User: The target is a RidA family protein with this sequence: MNVEPIHTADDDPRWQMPYTPALKVSGGATVYVSGVTAGPVYHSHPHLLEEFADVPSDPGEQAQRAFDNLERILIASGATLEDVVQLFRFIVDIDRNQDAINRVQAKRMSTRATSTTVEVTRLASAPGLWLELTAVAAVDENR

The starting design is a 91-residue minibinder: GLDESAYHYILGNSLYIKAHVVDYDDDYDDVYFFNLQYNFDTGELEGNVWFVDDDDDDDEYDMAEIDLDDVDDDILDLVYDIAEEIIEENR

Structure prediction before any mutation:
């Protein structure tokens, strides 16, 4: 398996970019991860608010839990956070919450993954959730 | 302890190396993002480093470029060892 970072001639080392513009993946296996939040990965459908009662109000704590949930799912597939090639970040109230989320992500991931971040009005599982992550990872088939 | 990862790419006449180091200390974790550029024509390796301090009483994301000379020697040694391996693989 090969993962090739793709940059254009406009690349400038003076900019600290927290993502790569593109990754070209050849071979291997692809892991698609459903959206995770600070809430439990496994919960009732339709949603029951009491199952989300322990979600902290702090965006940094929510980010830590969301990355923990993502990591556990990746490990179950033979991947790690370092194998993520595409990350989507859905953030409620981005001006208020993004900096705390970015601090947690800086500890948990390098800058290699491609990334898209958007603000959303609300997340589907429960009120009081500030971040949802979904990811695609690429791994060697022998893992 | 130190956790590290790195990746690289070639663009034009340069090899770019990006390294991520997390320094897990007893009281806090510090994060370093290294951006290195090796010029195939001159043989020079240059770069910068960005630091994220884990000592925060507020929620602001405080990332700043710092001098390479201010980085602890064990972190520099780790990153330069990684960079030399990558350079040798691509000569």
């Amino acid at each position: 398996m090969n993962v090739e970072p793709i940059h254009t001639a406009d690349d400038d080392p003076r900019w600290q970019m927290p993502y790569t513009p593109a990754l070209k993946v050849s071979g291997g296996a692809t892991v698609y991860v459903s959206g995770v939040t600070a809430g439990p990965v496994y919960h009732s459908h339709p949603h029951l608010l009491e199952e989300f009662a322990d979600v902290p109000s702090d965006p940094g704590e929510q980010a830590q839990r969301a990355f923990d949930n993502l990591e556990r799912i990746l490990i179950a597939s033979g991947a790690t956070l370092e194998d993520v090639v595409q990350l989507f970040r859905f953030i409620v109230d981005i001006d208020r919450n993004q900096d705390a989320i970015n601090r947690v992500q800086a500890k948990r991931m390098s800058t290699r993954a491609t990334s898209t971040t958007v603000e959303v009005t609300r997340l589907a599982s429960a009120p009081g959730l500030w971040l949802e992550l979904t990811a695609v990872a690429a791994v060697d088939e022998n893992r | 302890g130190l956790d590290e990862s790195a990746y690289h790419y070639i663009l034009g006449n340069s090899l770019y190396i990006k390294a991520h180091v997390v320094d897990y200390d007893d009281d806090y974790d510090d994060v370093y993002f290294f951006n290195l550029q090796y010029n195939f024509d001159t043989g020079e390796l240059e770069g910068n480093v960005w630091f994220v301090d884990d000592d925060d009483d507020d929620d602001e994301y405080d990332m700043a470029e710092i001098d390479l000379d201010d980085v602890d020697d064990d972190i520099l040694d780790l990153v330069y060892d990684i960079a030399e391996e990558i350079i040798e693989e691509n000569r």

Where do they meet?

Model: All structures and binding effects here are computed predictions, not measurements. The binder lays a four-stranded sheet across target residues P5 to T20 and A106 to R112. An acidic binder loop reaches the target helix carrying D99, R103 and K107.

User: The first round is F33Y. Binder F33, on strand 3, rests against target Q16, A106 and T111. Is predicted binding lower or higher?

Model: Lower, so the starting design remains the current lead. Tyrosine keeps Q16 and T111 but loses A106. Its hydroxyl may not fit this snug site.

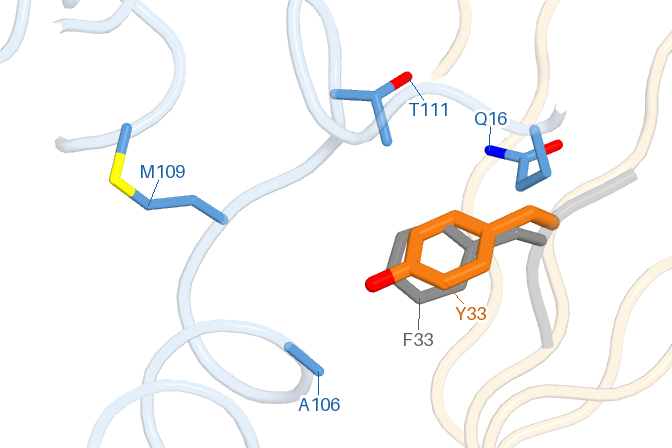
F33Y beside target Q16, A106 and T111, with the old side chain gray, the new one orange and target residues blue. Dashes in these pictures mark polar contacts in a single prediction; only those that persist from model to model count as bonds in the text.

User: Next is Y9S+N35Q+Y61N. Binder Y9 touches target P5 and H7 and hydrogen-bonds to D11, binder N35 bonds to target Q16, and binder Y61 lies against target D99, N102 and R103. How does recognition change?

Model: It is predicted to worsen greatly, and the binder has no reliable placement. Removing two aromatic rings probably costs much packing, though the effects cannot be separated.

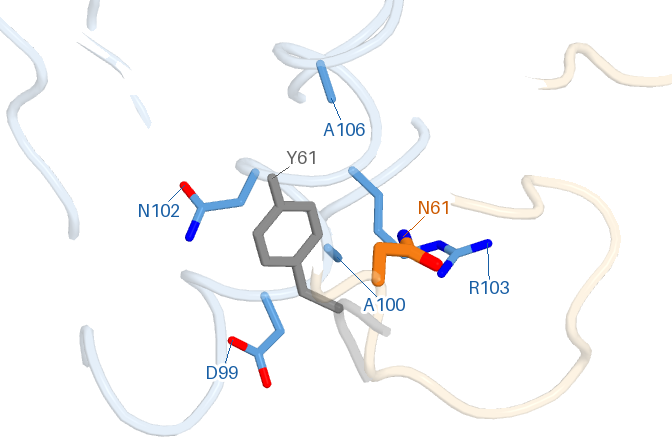
Y61N overlaid on the earlier pose, near target D99, N102 and R103.

User: Binder loop residue D25 makes no lasting target contact. If D25H were built, would it beat the current lead?

Model: Probably not; they are predicted to be even, so D25 stays. Histidine finds no steady partner either, which may explain the tie, although binder F33 picks up target S110.

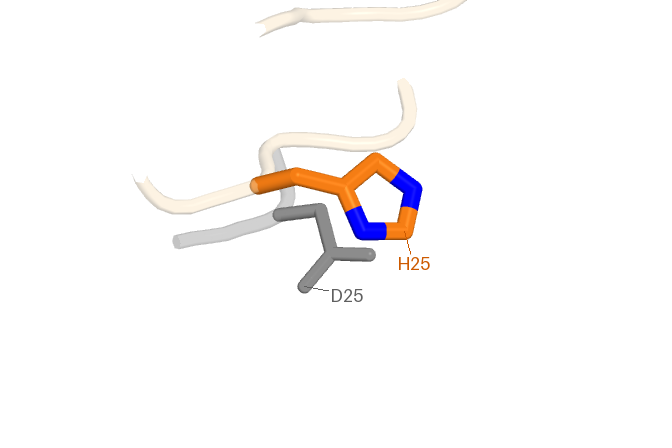
D25H, with no target residue close enough to draw.

User: F33L replaces the binder ring touching target Q16, A106 and T111. Does binding fall or rise?

Model: It is predicted to fall. Leucine also loses A106. Elsewhere, binder N48 loses its hydrogen bond to target P13, and backbone bonding to target R103 shifts from binder D53 and E60 to D58. Phenylalanine seems to fit better than either a smaller or a more polar side chain.

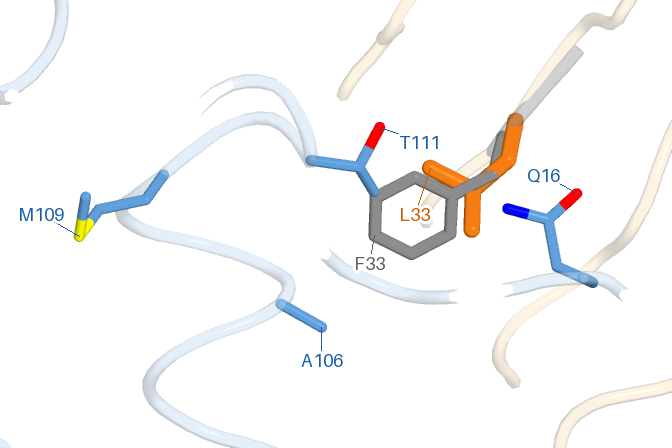
F33L beside target Q16, A106 and T111.

User: K18R+F33L+V52H repeats that substitution and alters binder K18 and V52, strand residues that graze target T111 and R103 respectively. What happens to recognition?

Model: Modelled recognition worsens sharply, leaving no dependable pose. F33L is already unfavorable alone; the other two presumably add to the damage, in unknown shares.

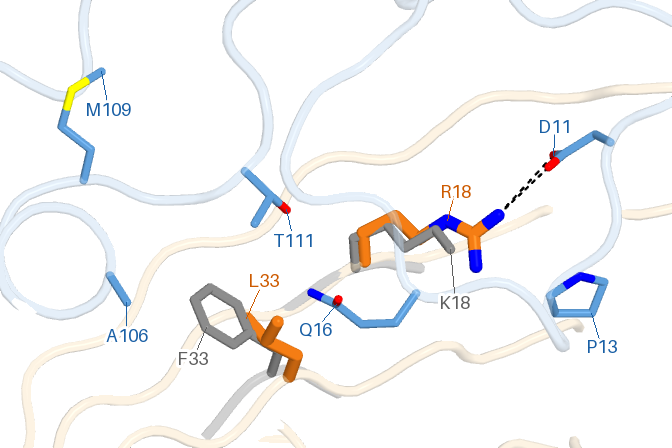
F33L and K18R with target D11, P13, Q16, A106 and T111.

User: Binder V22, on strand 2, touches target K107, while binder loop residue D56 forms a salt bridge with target R103. Would a V22E+D56K variant outdo the current lead?

Model: Probably not; it is predicted to fall far short, with no convincing bound arrangement. Lysine may repel R103, and glutamate may be a poor substitute for valine's nonpolar packing.

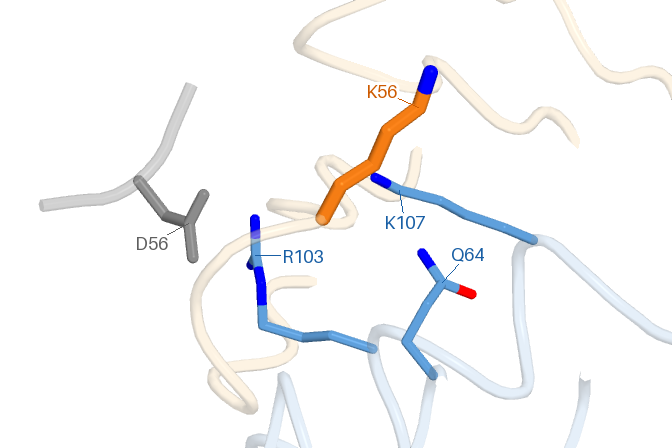
D56K overlaid on the earlier pose, near target R103 and K107.

User: In Y16V+Y80F, neither binder tyrosine, on strand 2 and the helix respectively, steadily contacts the target. Is binding lower or higher afterward?

Model: Higher in the prediction, making this the current lead. Binder V16 meets target P13, binder L11 meets target D11 and P13, and binder S5 reaches target E82, though hydrogen bonds to target T20 and P13 disappear. The smaller valine may let the sheet settle against the proline. Binder F80 stays off the interface, but neither substitution is tested alone.

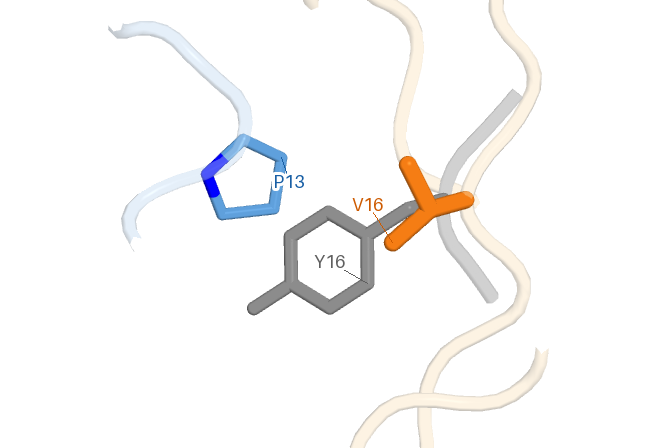
Y16V beside target P13.

User: Now N48F+D53L+Y61H. Binder N48 touches target R14 and bonds to its backbone, binder D53 brushes target R103, and binder Y61 covers target D99, N102 and R103. How is recognition altered?

Model: Predicted recognition is essentially unchanged, and none is kept. Binder F48 lies against target P13 and R14, while binder L53 and H61 bond through their backbones to target R103. The tyrosine's packing is gone, so gains and losses may cancel.

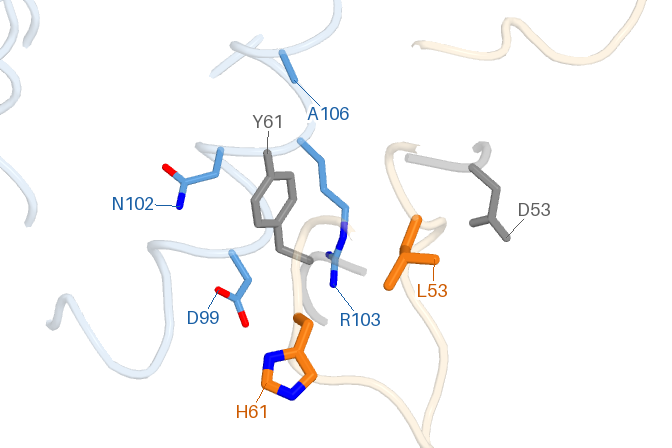
Y61H and D53L with target D99, N102, R103 and A106.

User: Binder G47, on strand 4, only skims target R14. Assuming G47P were built, would it bind better than the current lead?

Model: Most likely, yes, according to the prediction, and it carries forward. Proline has no steady target contact, but binder N35 trades its bond to target Q16 for bonds to the backbone of target P13 and W15. Binder K18 and N48 lose their bonds to that loop. Proline restricts the backbone, so the benefit may come indirectly from the strand's shape.

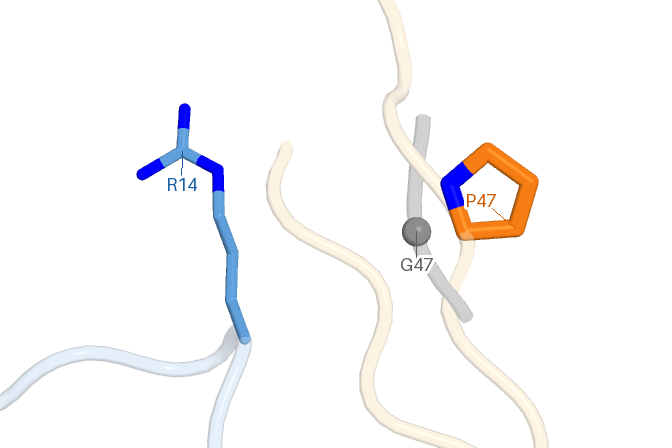
G47P near target R14.

User: Binder V16 touches target P13, and binder Y61 still covers target D99, N102 and R103. Does V16L+Y61K lower or raise binding?

Model: It lowers predicted binding substantially. Leucine still reaches P13, but lysine makes no stable contact, and binder E46 loses its salt bridge to target R14. Losing the ring and putting a positive charge near R103 is the likelier cause, though leucine may contribute.

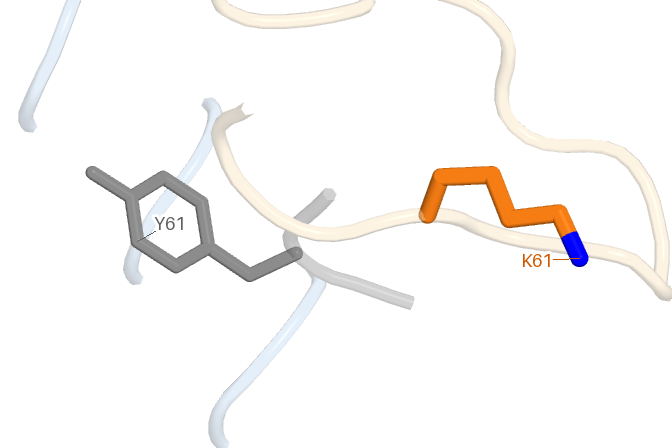
Y61K with the old binder overlaid on the new pose and no target residue close enough to draw.

User: Binder H20, on strand 2, bonds to the backbone of target A106 and M109. Binder N35 bonds to target P13 and W15, and binder E46 pairs with target R14. How does H20D+N35R+E46D affect recognition?

Model: It is expected to worsen. Binder D20 bonds instead to target S110 and T111, binder R35 pairs with target D11, and the shorter binder D46 loses R14. The new polar contacts apparently fail to repay the lost ones.

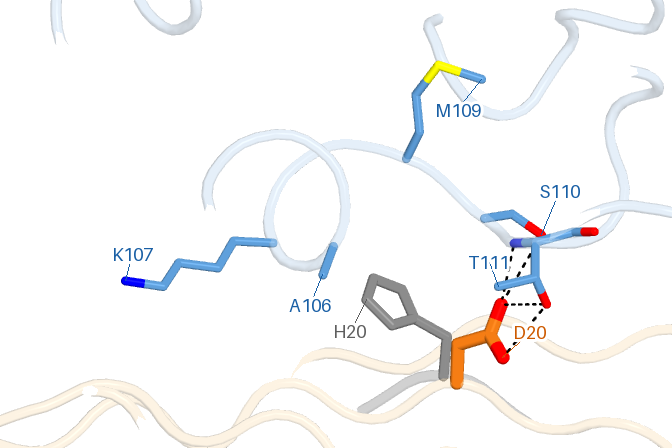
H20D among target A106, M109, S110 and T111.

User: Binder W50, on strand 4, spans target R14, W15 and Q16, and the backbone of binder E60 bonds to target R103. Would W50K+E60K beat the current lead?

Model: Probably not; its computed binding is far weaker. Binder K60 keeps the backbone bond, but K50 touches only target Q16. The loss of tryptophan's broad face is the probable cause, though this pair cannot establish that.

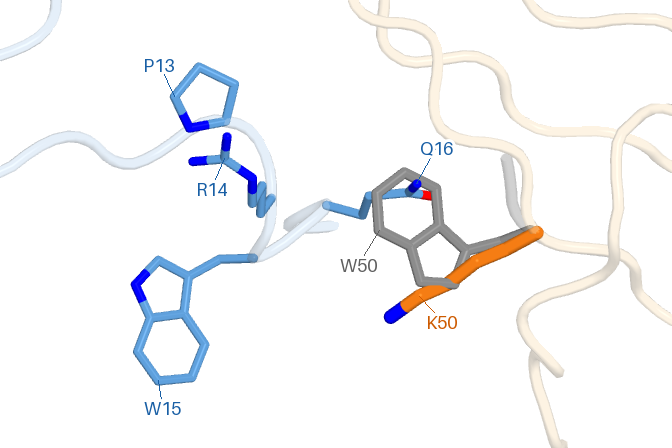
W50K beside target R14, W15 and Q16.

User: On binder strand 1, S5 touches target E82, and L11 touches target D11 and P13. Is binding lower or higher after S5T+L11D?

Model: Much lower, as modelled. Threonine keeps E82, but the new aspartate gives up leucine's packing and sits close to the target's own D11. Repulsion between the two acids is a plausible reason.

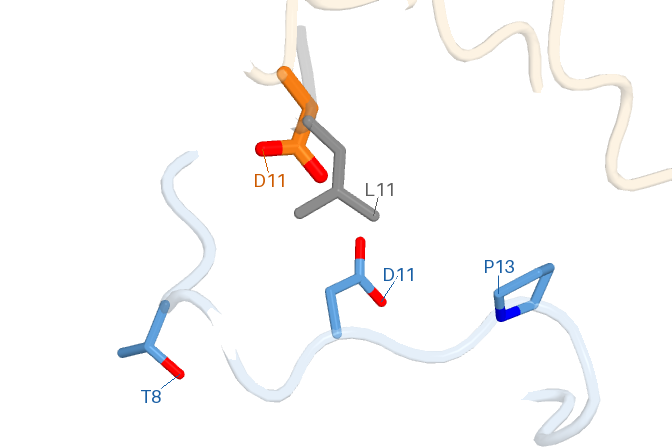
Binder L11D near target T8, D11 and P13.

User: How does W50I alone, replacing the binder ring across target R14, W15 and Q16, alter recognition?

Model: Predicted recognition worsens greatly. Like lysine, isoleucine holds only Q16, and binder N35 loses its bond to target W15. Hydrophobicity alone seems insufficient: this loop appears to need the breadth of tryptophan.

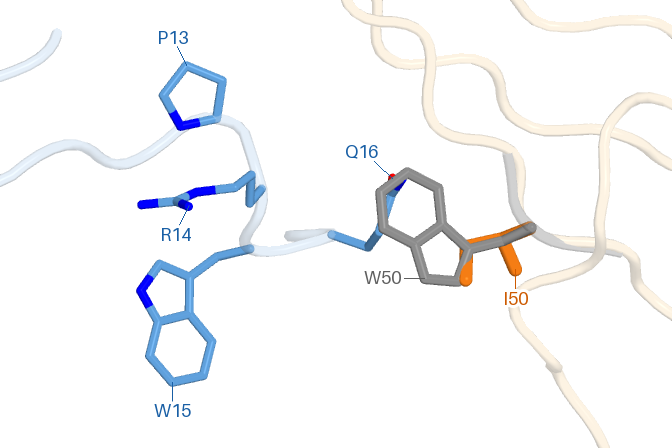
W50I beside target R14, W15 and Q16.

User: Binder Q37, on strand 3, touches target P13. In the binder loop, E60 bonds to target R103 and M63 touches target Q16. If built, would Q37I+E60K+M63P surpass the current lead?

Model: Most likely, yes; predicted binding improves, and it becomes the current lead. Binder I37 covers target P13 and R14, and binder N48 also meets R14, while binder K60 and P63 only graze the target. Better nonpolar packing by isoleucine could explain the gain, but the credit belongs to the three together.

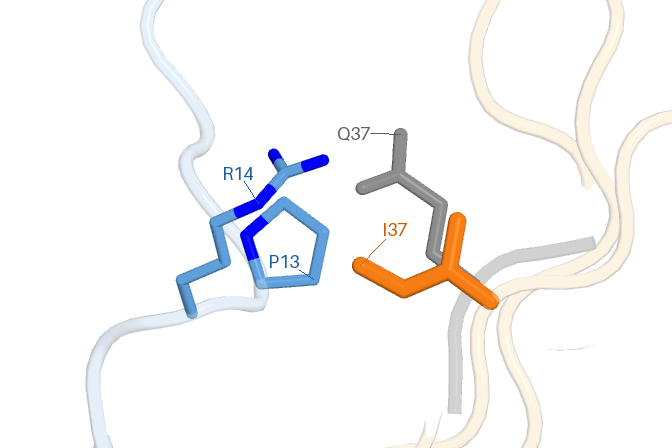
Q37I beside target P13 and R14.

User: Binder Y9, on strand 1, rests on target P5 and H7 and bonds to target D11. Does Y9K weaken or strengthen binding?

Model: It is predicted to weaken it. Lysine keeps H7 and forms a salt bridge with D11, but loses P5. A charge pair that competes with water may be worth less than the ring's packing.

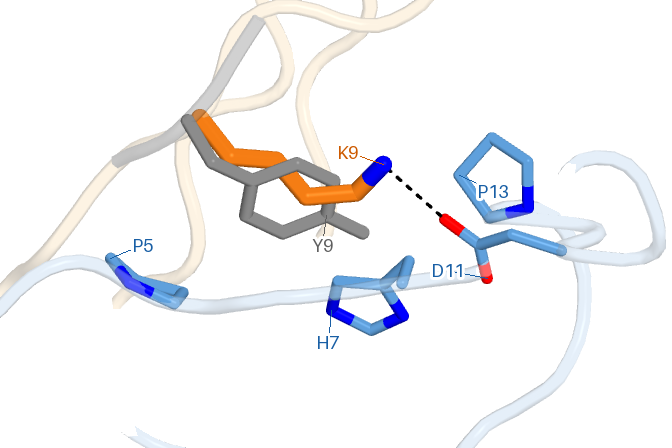
Y9K among target P5, H7 and D11.

User: Binder loop residue D54 forms a salt bridge with target K107. What does D54E do to recognition?

Model: Computed recognition is about the same, so D54 stays. Glutamate preserves the bridge, and binder D29 also pairs with K107. Either acid's length seems acceptable here.

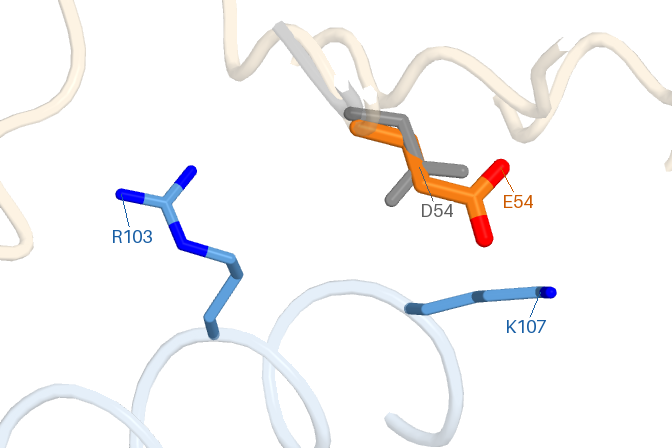
D54E near target R103 and K107.

User: Which design comes out best overall?

Model: The one carrying Y16V+Q37I+G47P+E60K+M63P+Y80F. It is predicted to bind far better than the start, with a confidently modelled interface.

Its sequence is: GLDESAYHYILGNSLVIKAHVVDYDDDYDDVYFFNLIYNFDTGELEPNVWFVDDDDDDDKYDPAEIDLDDVDDDILDLVFDIAEEIIEENR

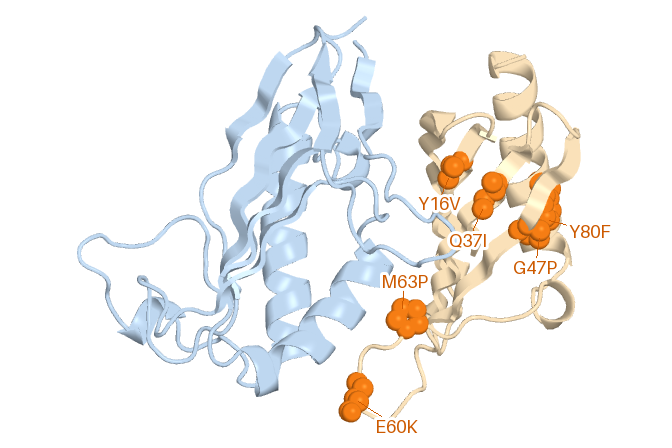
The final complex, with the target pale blue, the binder pale orange and side chains that differ from the start as orange spheres.

User: What does this target want from a binder?

Model: The predictions favor a sheet bearing well-fitted aromatic side chains. Single substitutions support binder W50 across target R14, W15 and Q16, binder F33 against target Q16, A106 and T111, and binder Y9 against target P5 and H7. Binder Y61 along the target helix also looks useful, though it only changes in combinations, one of them neutral.

Around target P13, they favor nonpolar side chains, namely binder L11, V16 and I37, again on evidence from grouped substitutions. Proline at binder position 47 helps without steady contact. The favored design also keeps binder H20 and N35 bonded to the target backbone, binder E46 paired with target R14, and an acid at binder position 54 facing target K107.

The predictions argue against shrinking the aromatic anchors, adding a hydroxyl to binder F33, or trading ring packing for a salt bridge. They also suggest avoiding like charges at close range, such as an acid at binder position 11 beside target D11 or lysine at binder position 56 beside target R103. Lysine is tolerated at binder position 60, which hardly reaches the target.